The target was a bacterial phosphoglycolate phosphatase.

Target sequence: MTIPKTALDQMELLVFDLDGTLVDSELDLANSVNATLETIGRMPLSVDLIASYVGQGVSVLISRALGAESTSELVERATEIFLSHYREHMLDHTATYPGVREALSELDGRKLAVLTNKPVRFSREMLKGLGLAHCFLQIYGGNSFENKKPDPIGLHRLMEETGAPASRTMMIGDSVSDVLAGRNAGAWTCGVNYGFGAPTLDEVPPDIRIDNLRELPKLLNGKS

Starting binder: MELEEREKDLRARIRSLKKKIGSVEDPEKREAAQQFLDEMLEALKTADLKEGKKVFNKLDIWQVLYAPAEFTEAIDSVQEDFEKVLKEKAKRKQ

Co-folded model of the target and the binder:
């Protein structure tokens, strides 16, 4: 799949996922999941396995980490433990992927937003702590709306707020939920191959795929 | 706006939010959030950073797990201002 040159030239609104797209957060997420598992007497999981659970919101992450026999009460308790730990540790190792800061700087003439299934306050604090919050006109999280990605509600709200039509909007992410959210909103989709959700992109191919976020300004600014 | 005026405004918004949370159906979840908002008011009164951080985290978790989405921006706004006002009050107390 490809995006026509004319559509690339007219792109107005760029919407980014956070975990696995802008930030390499898998170690801090895994540490907090494993701290939670230890607290409730469970064995730790590998970082790679925990990373494969990320992208559908914190309750899904914890439910998957707990596995079979998880009651709703256990999931709630474990999620509370996780959030308490993660709030104190989410920036211990988390940093941007290579090329992300450069790419955002080269795109500053466009409307940039974050749409993540991560809770909104954690997302805003993470971006502030990394010095990136100012790049984005809006940051929305998993609890910003009644439905998370792949529901298009967040993309529709961003289109409404910016005036950008779907045909000039791009959703950039590392997982199937990002591609489906973009498709469901009628927006263009860009998959990043470097994110820890990228294996799922083969199942629901985005319109384009890139290996480094710096490729995006080259695609969008190369003719203007 | 001066600290005293910002705190007065914040307290009014906390009380308003506490009333609006009265519409949350689950009585246990409703009462927990209302308790946390009362604790925020108390932490502001005493300028207690440790208790303020504790209740901030409780409300943040409650928001993630239980809050209807319609409350998200109001809670986020209150928590942001609470953090700023409390830090400034505690600094003056030192």
């Amino acid at each position: 799949m490809t995006i026509p040159k004319t559509a690339l030239d007219q792109m107005e609104l760029l919407v980014f996922d956070l975990d696995g797209t802008l930030v390499d957060s898998e170690l801090d997420l895994a540490n907090s999941v494993n701290a939670t598992l230890e607290t409730i007497g469970r064995m730790p999981l590998s970082v790679d396995l925990i990373a494969s659970y990320v992208g559908q919101g914190v309750s899904v992450l914890i439910s998957r980490a707990l596995g079979a026999e998880s009651t709703s009460e256990l999931v709630e308790r474990a999620t509370e433990i996780f959030l308490s730990h993660y709030r104190e540790h989410m920036l211990d190792h988390t940093a941007t992927y290579p090329g992300v800061r450069e790419a955002l700087s080269e795109l500053d003439g466009r409307k940039l937003a974050v749409l993540t299934n991560k809770p909104v306050r954690f997302s805003r604090e993470m971006l502030k702590g990394l010095g990136l919050a100012h790049c984005f006109l809006q940051i929305y999280g998993g609890n910003s709306f009644e439905n998370k990605k792949p529901d298009p509600i967040g993309l529709h709200r961003l289109m409404e707020e910016t005036g950008a039509p779907a045909s000039r909007t791009m959703m950039i992410g590392d997982s199937v939920s990002d591609v489906l959210a973009g498709r469901n909103a009628g927006a263009w989709t860009c998959g990043v191959n470097y994110g820890f959700g990228a294996p799922t992109l083969d199942e629901v191919p985005p319109d384009i795929r890139i290996d480094n976020l710096r490729e995006l300004p080259k695609l969008l600014n190369g003719k203007s | 706006m001066e600290l005293e005026e910002r705190e007065k405004d914040l307290r009014a918004r906390i009380r308003s939010l506490k009333k609006k949370i009265g519409s949350v159906e689950d009585p246990e979840k409703r009462e927990a959030a209302q308790q946390f908002l009362d604790e925020m008011l108390e932490a502001l009164k005493t300028a207690d950073l440790k208790e303020g951080k504790k209740v901030f985290n409780k409300l943040d978790i409650w928001q993630v797990l239980y809050a209807p989405a319609e409350f998200t921006e109001a809670i986020d706004s209150v928590q942001e201002d609470f953090e700023k006002v409390l830090k400034e009050k505690a600094k003056r107390k030192q």

All structures and outcomes were computed predictions rather than laboratory measurements.

The first mutant carried p.Gln63Thr in binder helix 3, where Gln63 only grazed target Asn143. The edit was predicted to strengthen binding, and the mutant became the parent. Thr63 stayed just as peripheral, although binder Glu80 gained a salt bridge to target Arg121. The local contacts did not explain the gain.

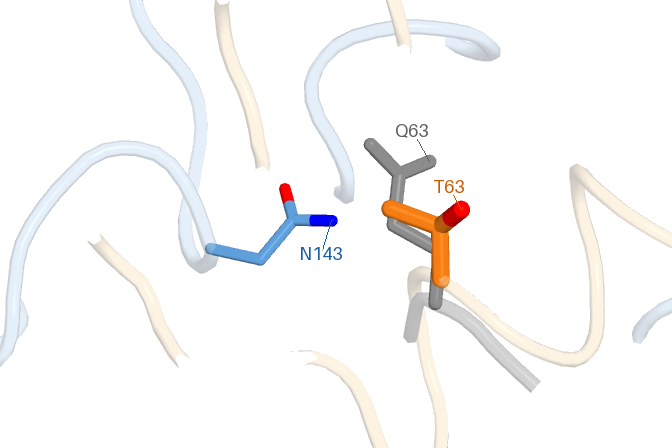
p.Gln63Thr beside target Asn143, with the old side chain gray, the new one orange and target residues blue. Each close-up shows one of several predicted models, with close polar atoms joined by dashes; a bond that most other predictions lack is treated as absent in the text.

The next mutant combined p.Asn57Lys, p.Ile61Gln and p.Asp76Gln. In helix 3, Asn57 had hydrogen-bonded to target Arg87, and Ile61 had rested against target Glu80, Leu83 and Ser84. In helix 4, Asp76 had formed salt bridges with target Arg121 and Arg124. Predicted binding weakened greatly, and the parent was kept. The mutant could not be placed reliably on the target. Added positive charge near these arginines may have been unfavorable, but no single edit could be blamed.

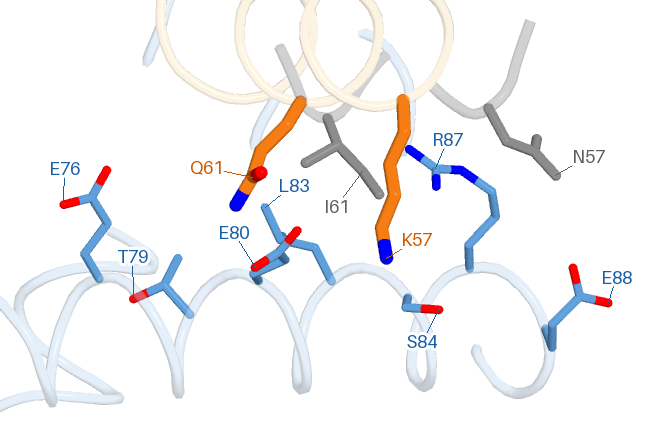
p.Ile61Gln and p.Asn57Lys with target residues including Glu80, Leu83, Ser84 and Arg87.

The edit p.Phe56Tyr added a hydroxyl to a helix 3 ring that lay against target Arg121. It strengthened predicted binding and was carried forward. Tyr56 contacted target Arg87 and Glu125 and hydrogen-bonded to target Arg121 and Glu125, while binder Glu83 no longer sat near the like charge of Glu125. Both the new bonds and the reduced repulsion may have helped.

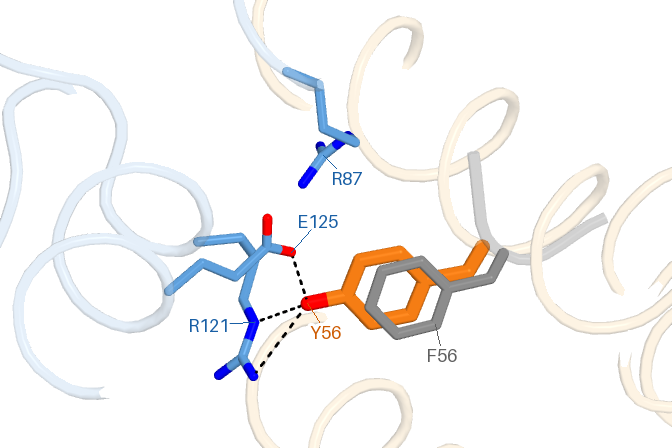
p.Phe56Tyr among target Arg87, Arg121 and Glu125.

Next, p.Tyr56Phe, p.Ile61Ala and p.Asp76Tyr were made together. Tyr56 had bonded to target Arg121 and Glu125, Ile61 had touched target Glu80, Leu83 and Ser84, and Asp76 had paired with target Arg121 and Arg124. The combination was predicted to strengthen binding and became the parent. Phe56 lay against target Arg87 and Arg121, and Ala61 against target Thr79 and Glu80. Tyr76 covered target Val120 and Arg121 and hydrogen-bonded to target Asn143. Binder Asn57 also gained a hydrogen bond to target Ser84, and binder Asp60 a salt bridge to target Arg121. A better overall fit may have outweighed the lost bonds, though this mutant did not separate the edits' contributions.

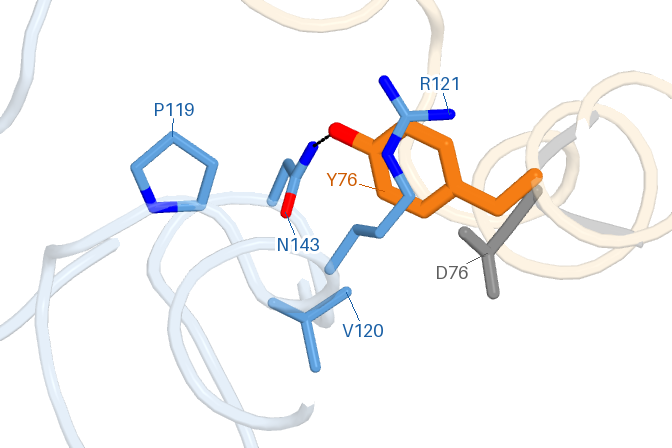
p.Asp76Tyr near target Pro119, Val120, Arg121 and Asn143, with the old binder laid onto the new pose.

With p.Ala61Phe, an aromatic side chain replaced the methyl group facing target Thr79 and Glu80. A large weakening of binding was predicted, so Ala61 stayed. Phe61 touched the same residues, but binder Asn57 lost target Glu80 and Ser84, and binder Val64 lost target Val58. The ring probably held helix 3 away from the surface.

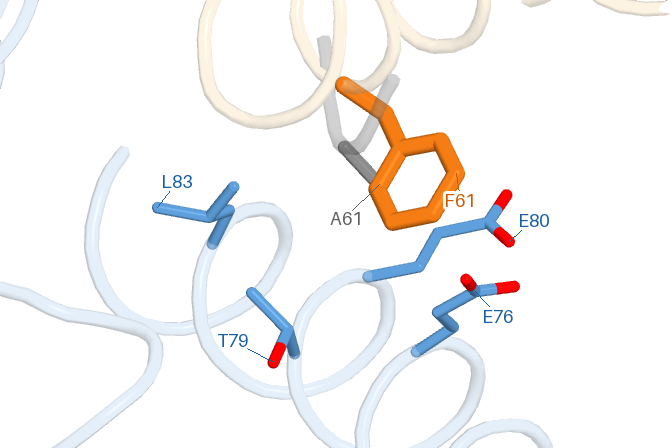
p.Ala61Phe facing target Glu76, Thr79, Glu80 and Leu83.

Another mutant joined p.Phe56Val, p.Thr72Arg and p.Tyr76Glu. Phe56 had contacted target Arg87 and Arg121, Thr72 in helix 4 had bonded to the backbone of target Asn143, and Tyr76 had engaged target Val120, Arg121 and Asn143. Modelled binding weakened sharply, and none of the edits was kept. Val56 scarcely reached its arginines, Arg72 bonded to the backbone of target Asn143 and Phe145, and binder Glu76 touched target Arg121 and paired with target Arg124. The new polar contacts apparently could not replace two aromatic rings, although Arg72 may also have carried a cost.

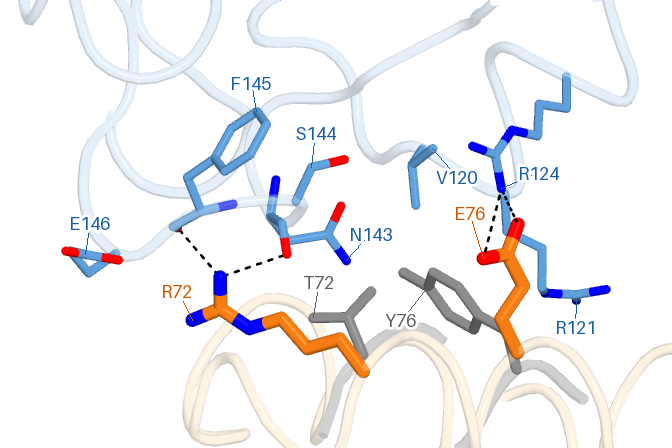
p.Tyr76Glu and p.Thr72Arg with target residues including Arg121, Arg124, Asn143 and Phe145.

The edit p.Ala61Ile restored the starting residue where alanine met target Thr79 and Glu80. It was predicted to weaken binding greatly and was dropped. Ile61 contacted target Glu80 and Leu83, but binder Asn57 and Val64 lost the same contacts as with phenylalanine. This isolated the value of alanine in this parent, suggesting that a small side chain let its neighbors reach the target.

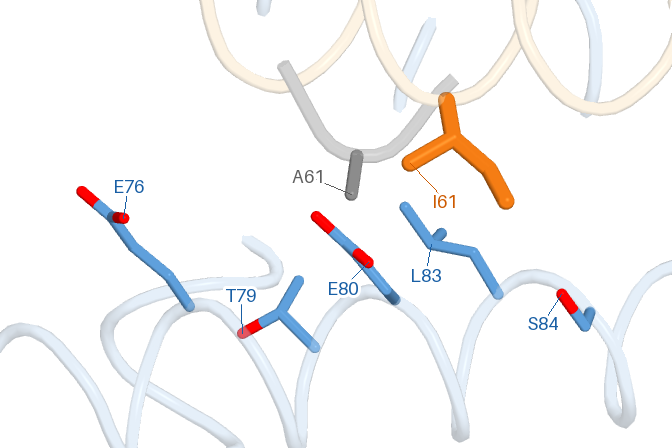
p.Ala61Ile with target Glu76, Thr79, Glu80, Leu83 and Ser84.

In p.Val64Ser, serine replaced a helix 3 valine nestled against target Val58, Leu83 and Pro119. Predicted binding weakened, and the parent stood. Ser64 only brushed those residues and target Asn143, probably being too small and polar for this hydrophobic patch.

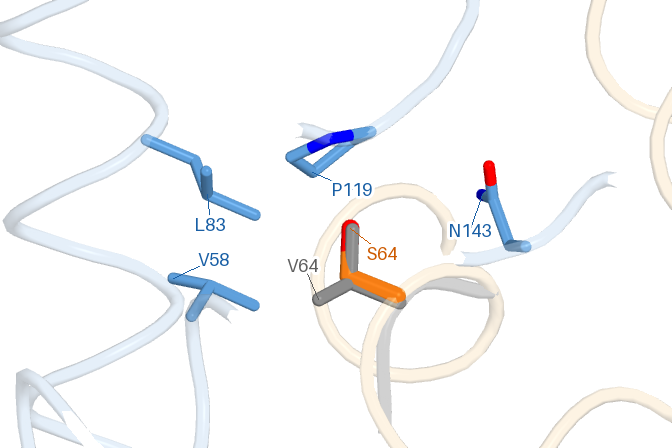
p.Val64Ser among target Val58, Leu83, Pro119 and Asn143.

The p.Tyr76Gln mutant altered the residue that covered target Val120 and Arg121 and bonded to target Asn143. Binding was predicted to weaken, so tyrosine was retained. Of those partners, Gln76 kept only Arg121, and binder Gln79 lost its hydrogen bond to that arginine. Tyrosine likely supplied both a broad packing surface and the reach to Asn143.

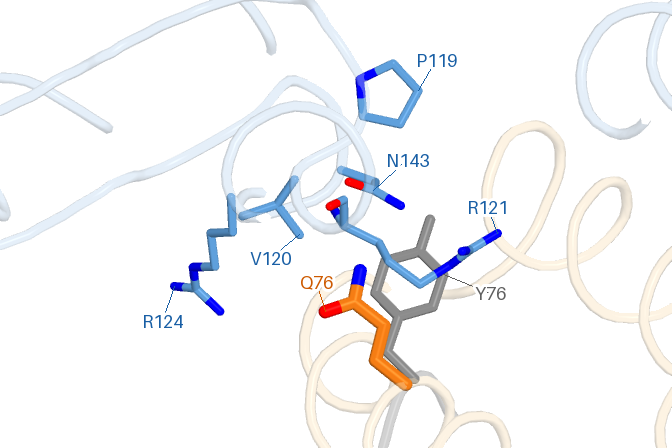
p.Tyr76Gln near target Pro119, Val120, Arg121, Arg124 and Asn143.

Binder Leu65, which lay against target Ser59, Glu76 and Thr79, was changed by p.Leu65Ser. The edit weakened computed binding and was discarded. Ser65 made only glancing contact with target Ser59 and Thr79, and binder Ala61 lost its contact with Thr79. Serine seemed too short to span the gap from helix 3.

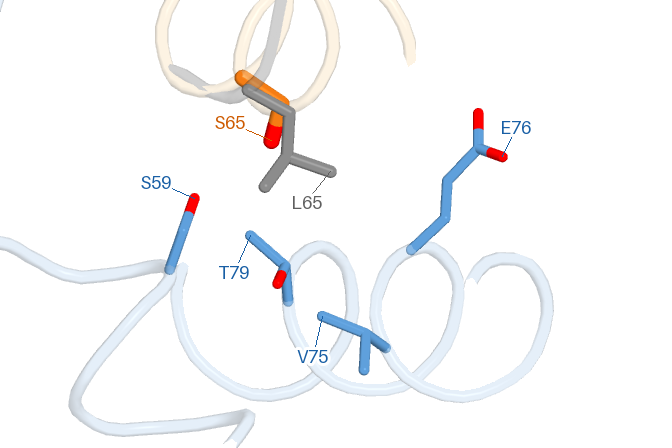
p.Leu65Ser with target Ser59, Val75, Glu76 and Thr79.

The same leucine, with the same partners, was then replaced in p.Leu65Ala. This too was predicted to weaken binding, leaving the parent unchanged. Ala65 held no consistent contact, while binder Ala61 lost target Thr79 and binder Val64 lost target Val58. Because both polar and nonpolar small residues fell short, lost bulk was the likelier cause.

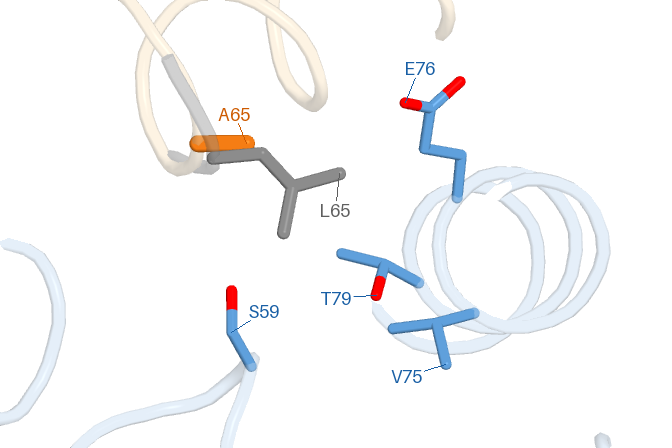
p.Leu65Ala with target Ser59, Val75, Glu76 and Thr79.

The edits p.Asp60Ser, p.Thr72Glu and p.Glu73Asp came together. Asp60 had formed salt bridges with target Arg87 and Arg121, Thr72 had bonded to the backbone of target Asn143, and Glu73 had paired with target Arg124. The set weakened predicted binding and was not adopted. Ser60 hardly reached the target, Glu72 touched target Val120 and Asn143 and bonded to the backbone of target Ser144, and Asp73 preserved the salt bridge. Target Asn143 gained bonds to the binder backbone but lost its bond to binder Tyr76. Removing the Asp60 charge was a plausible cause, but was not tested alone.

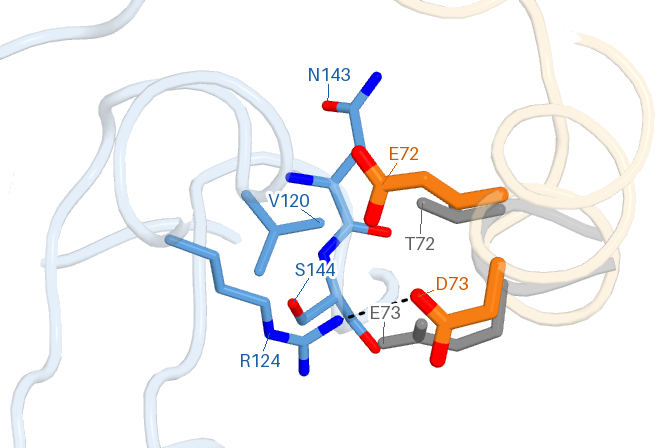
p.Thr72Glu and p.Glu73Asp near target Val120, Arg124, Asn143 and Ser144.

In helix 4, p.Glu73Met replaced the acid paired with target Arg124. Predicted binding was essentially unchanged, and the parent was kept. Met73 merely skimmed target Val120 and Arg124. The salt bridge therefore seemed to add little, as is common for ion pairs exposed to water.

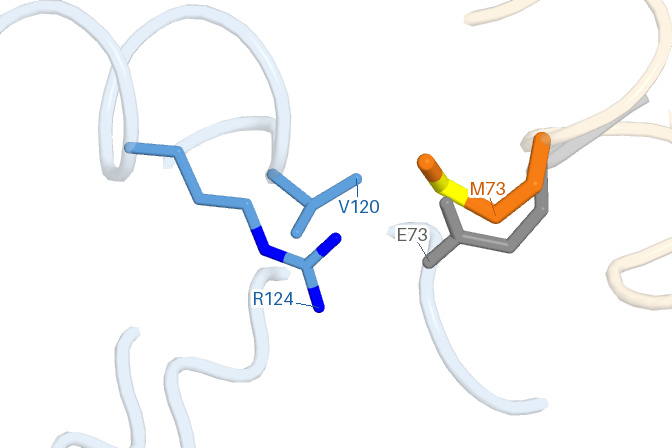
p.Glu73Met beside target Val120 and Arg124.

The edit p.Ala69Ser added a hydroxyl to a helix 4 residue resting on target Phe145. It left modelled binding about the same and was not carried forward. Ser69 maintained that contact, suggesting that either small side chain fitted.

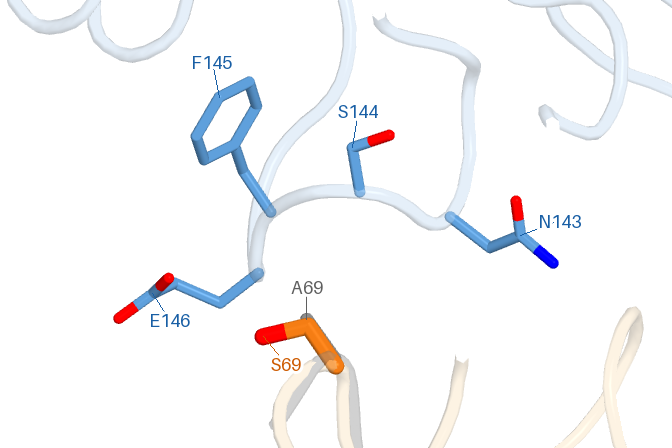
p.Ala69Ser with target Asn143, Ser144, Phe145 and Glu146.

The edit p.Phe56Tyr recurred in the current parent, where Phe56 lay against target Arg87 and Arg121. No appreciable change in binding was predicted, and phenylalanine remained. Tyr56 hydrogen-bonded to both arginines but lacked its earlier contact with target Glu125. The hydroxyl's value apparently depended on the surrounding interface.

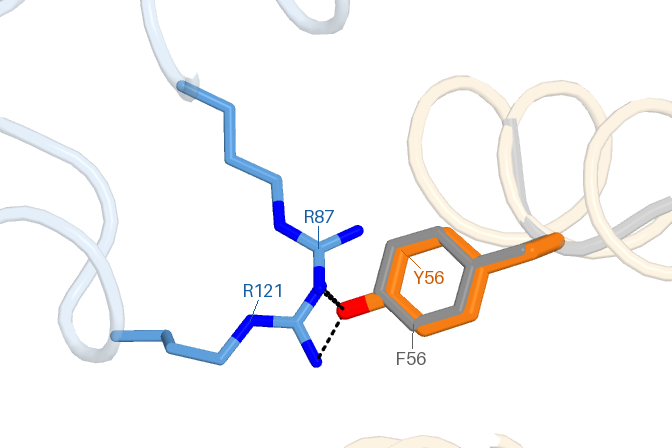
p.Phe56Tyr beside target Arg87 and Arg121.

The best design carried p.Ile61Ala, p.Gln63Thr and p.Asp76Tyr, which together were predicted to strengthen binding greatly over the start.

Final binder: MELEEREKDLRARIRSLKKKIGSVEDPEKREAAQQFLDEMLEALKTADLKEGKKVFNKLDAWTVLYAPAEFTEAIYSVQEDFEKVLKEKAKRKQ

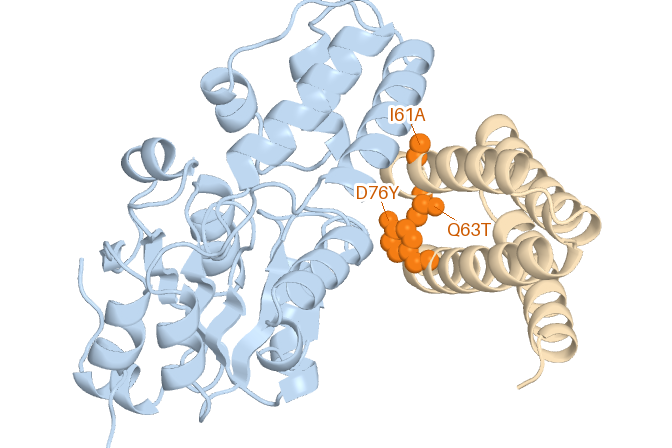
The final complex, with the target pale blue, the binder pale orange and side chains that differ from the start as orange spheres.

Overall, the predictions favored close packing by binder helices 3 and 4. Position 61 called for a small residue against target Thr79 and Glu80. Larger aliphatic residues suited its neighbors, with Val64 on target Val58, Leu83 and Pro119, and Leu65 on target Ser59, Glu76 and Thr79. Tyrosine was favored at position 76, spanning target Val120, Arg121 and Asn143, and either phenylalanine or tyrosine served at 56. Binder Asp60 complemented target Arg87 and Arg121, and binder Asn57 and Thr72 supplied hydrogen bonds, though these residues were varied only in combinations. Threonine was preferred to glutamine at 63 for unclear reasons, while 69 tolerated serine and 73 methionine. The predictions argued against bulk at 61, shortening 64 or 65, and giving up the ring at 76.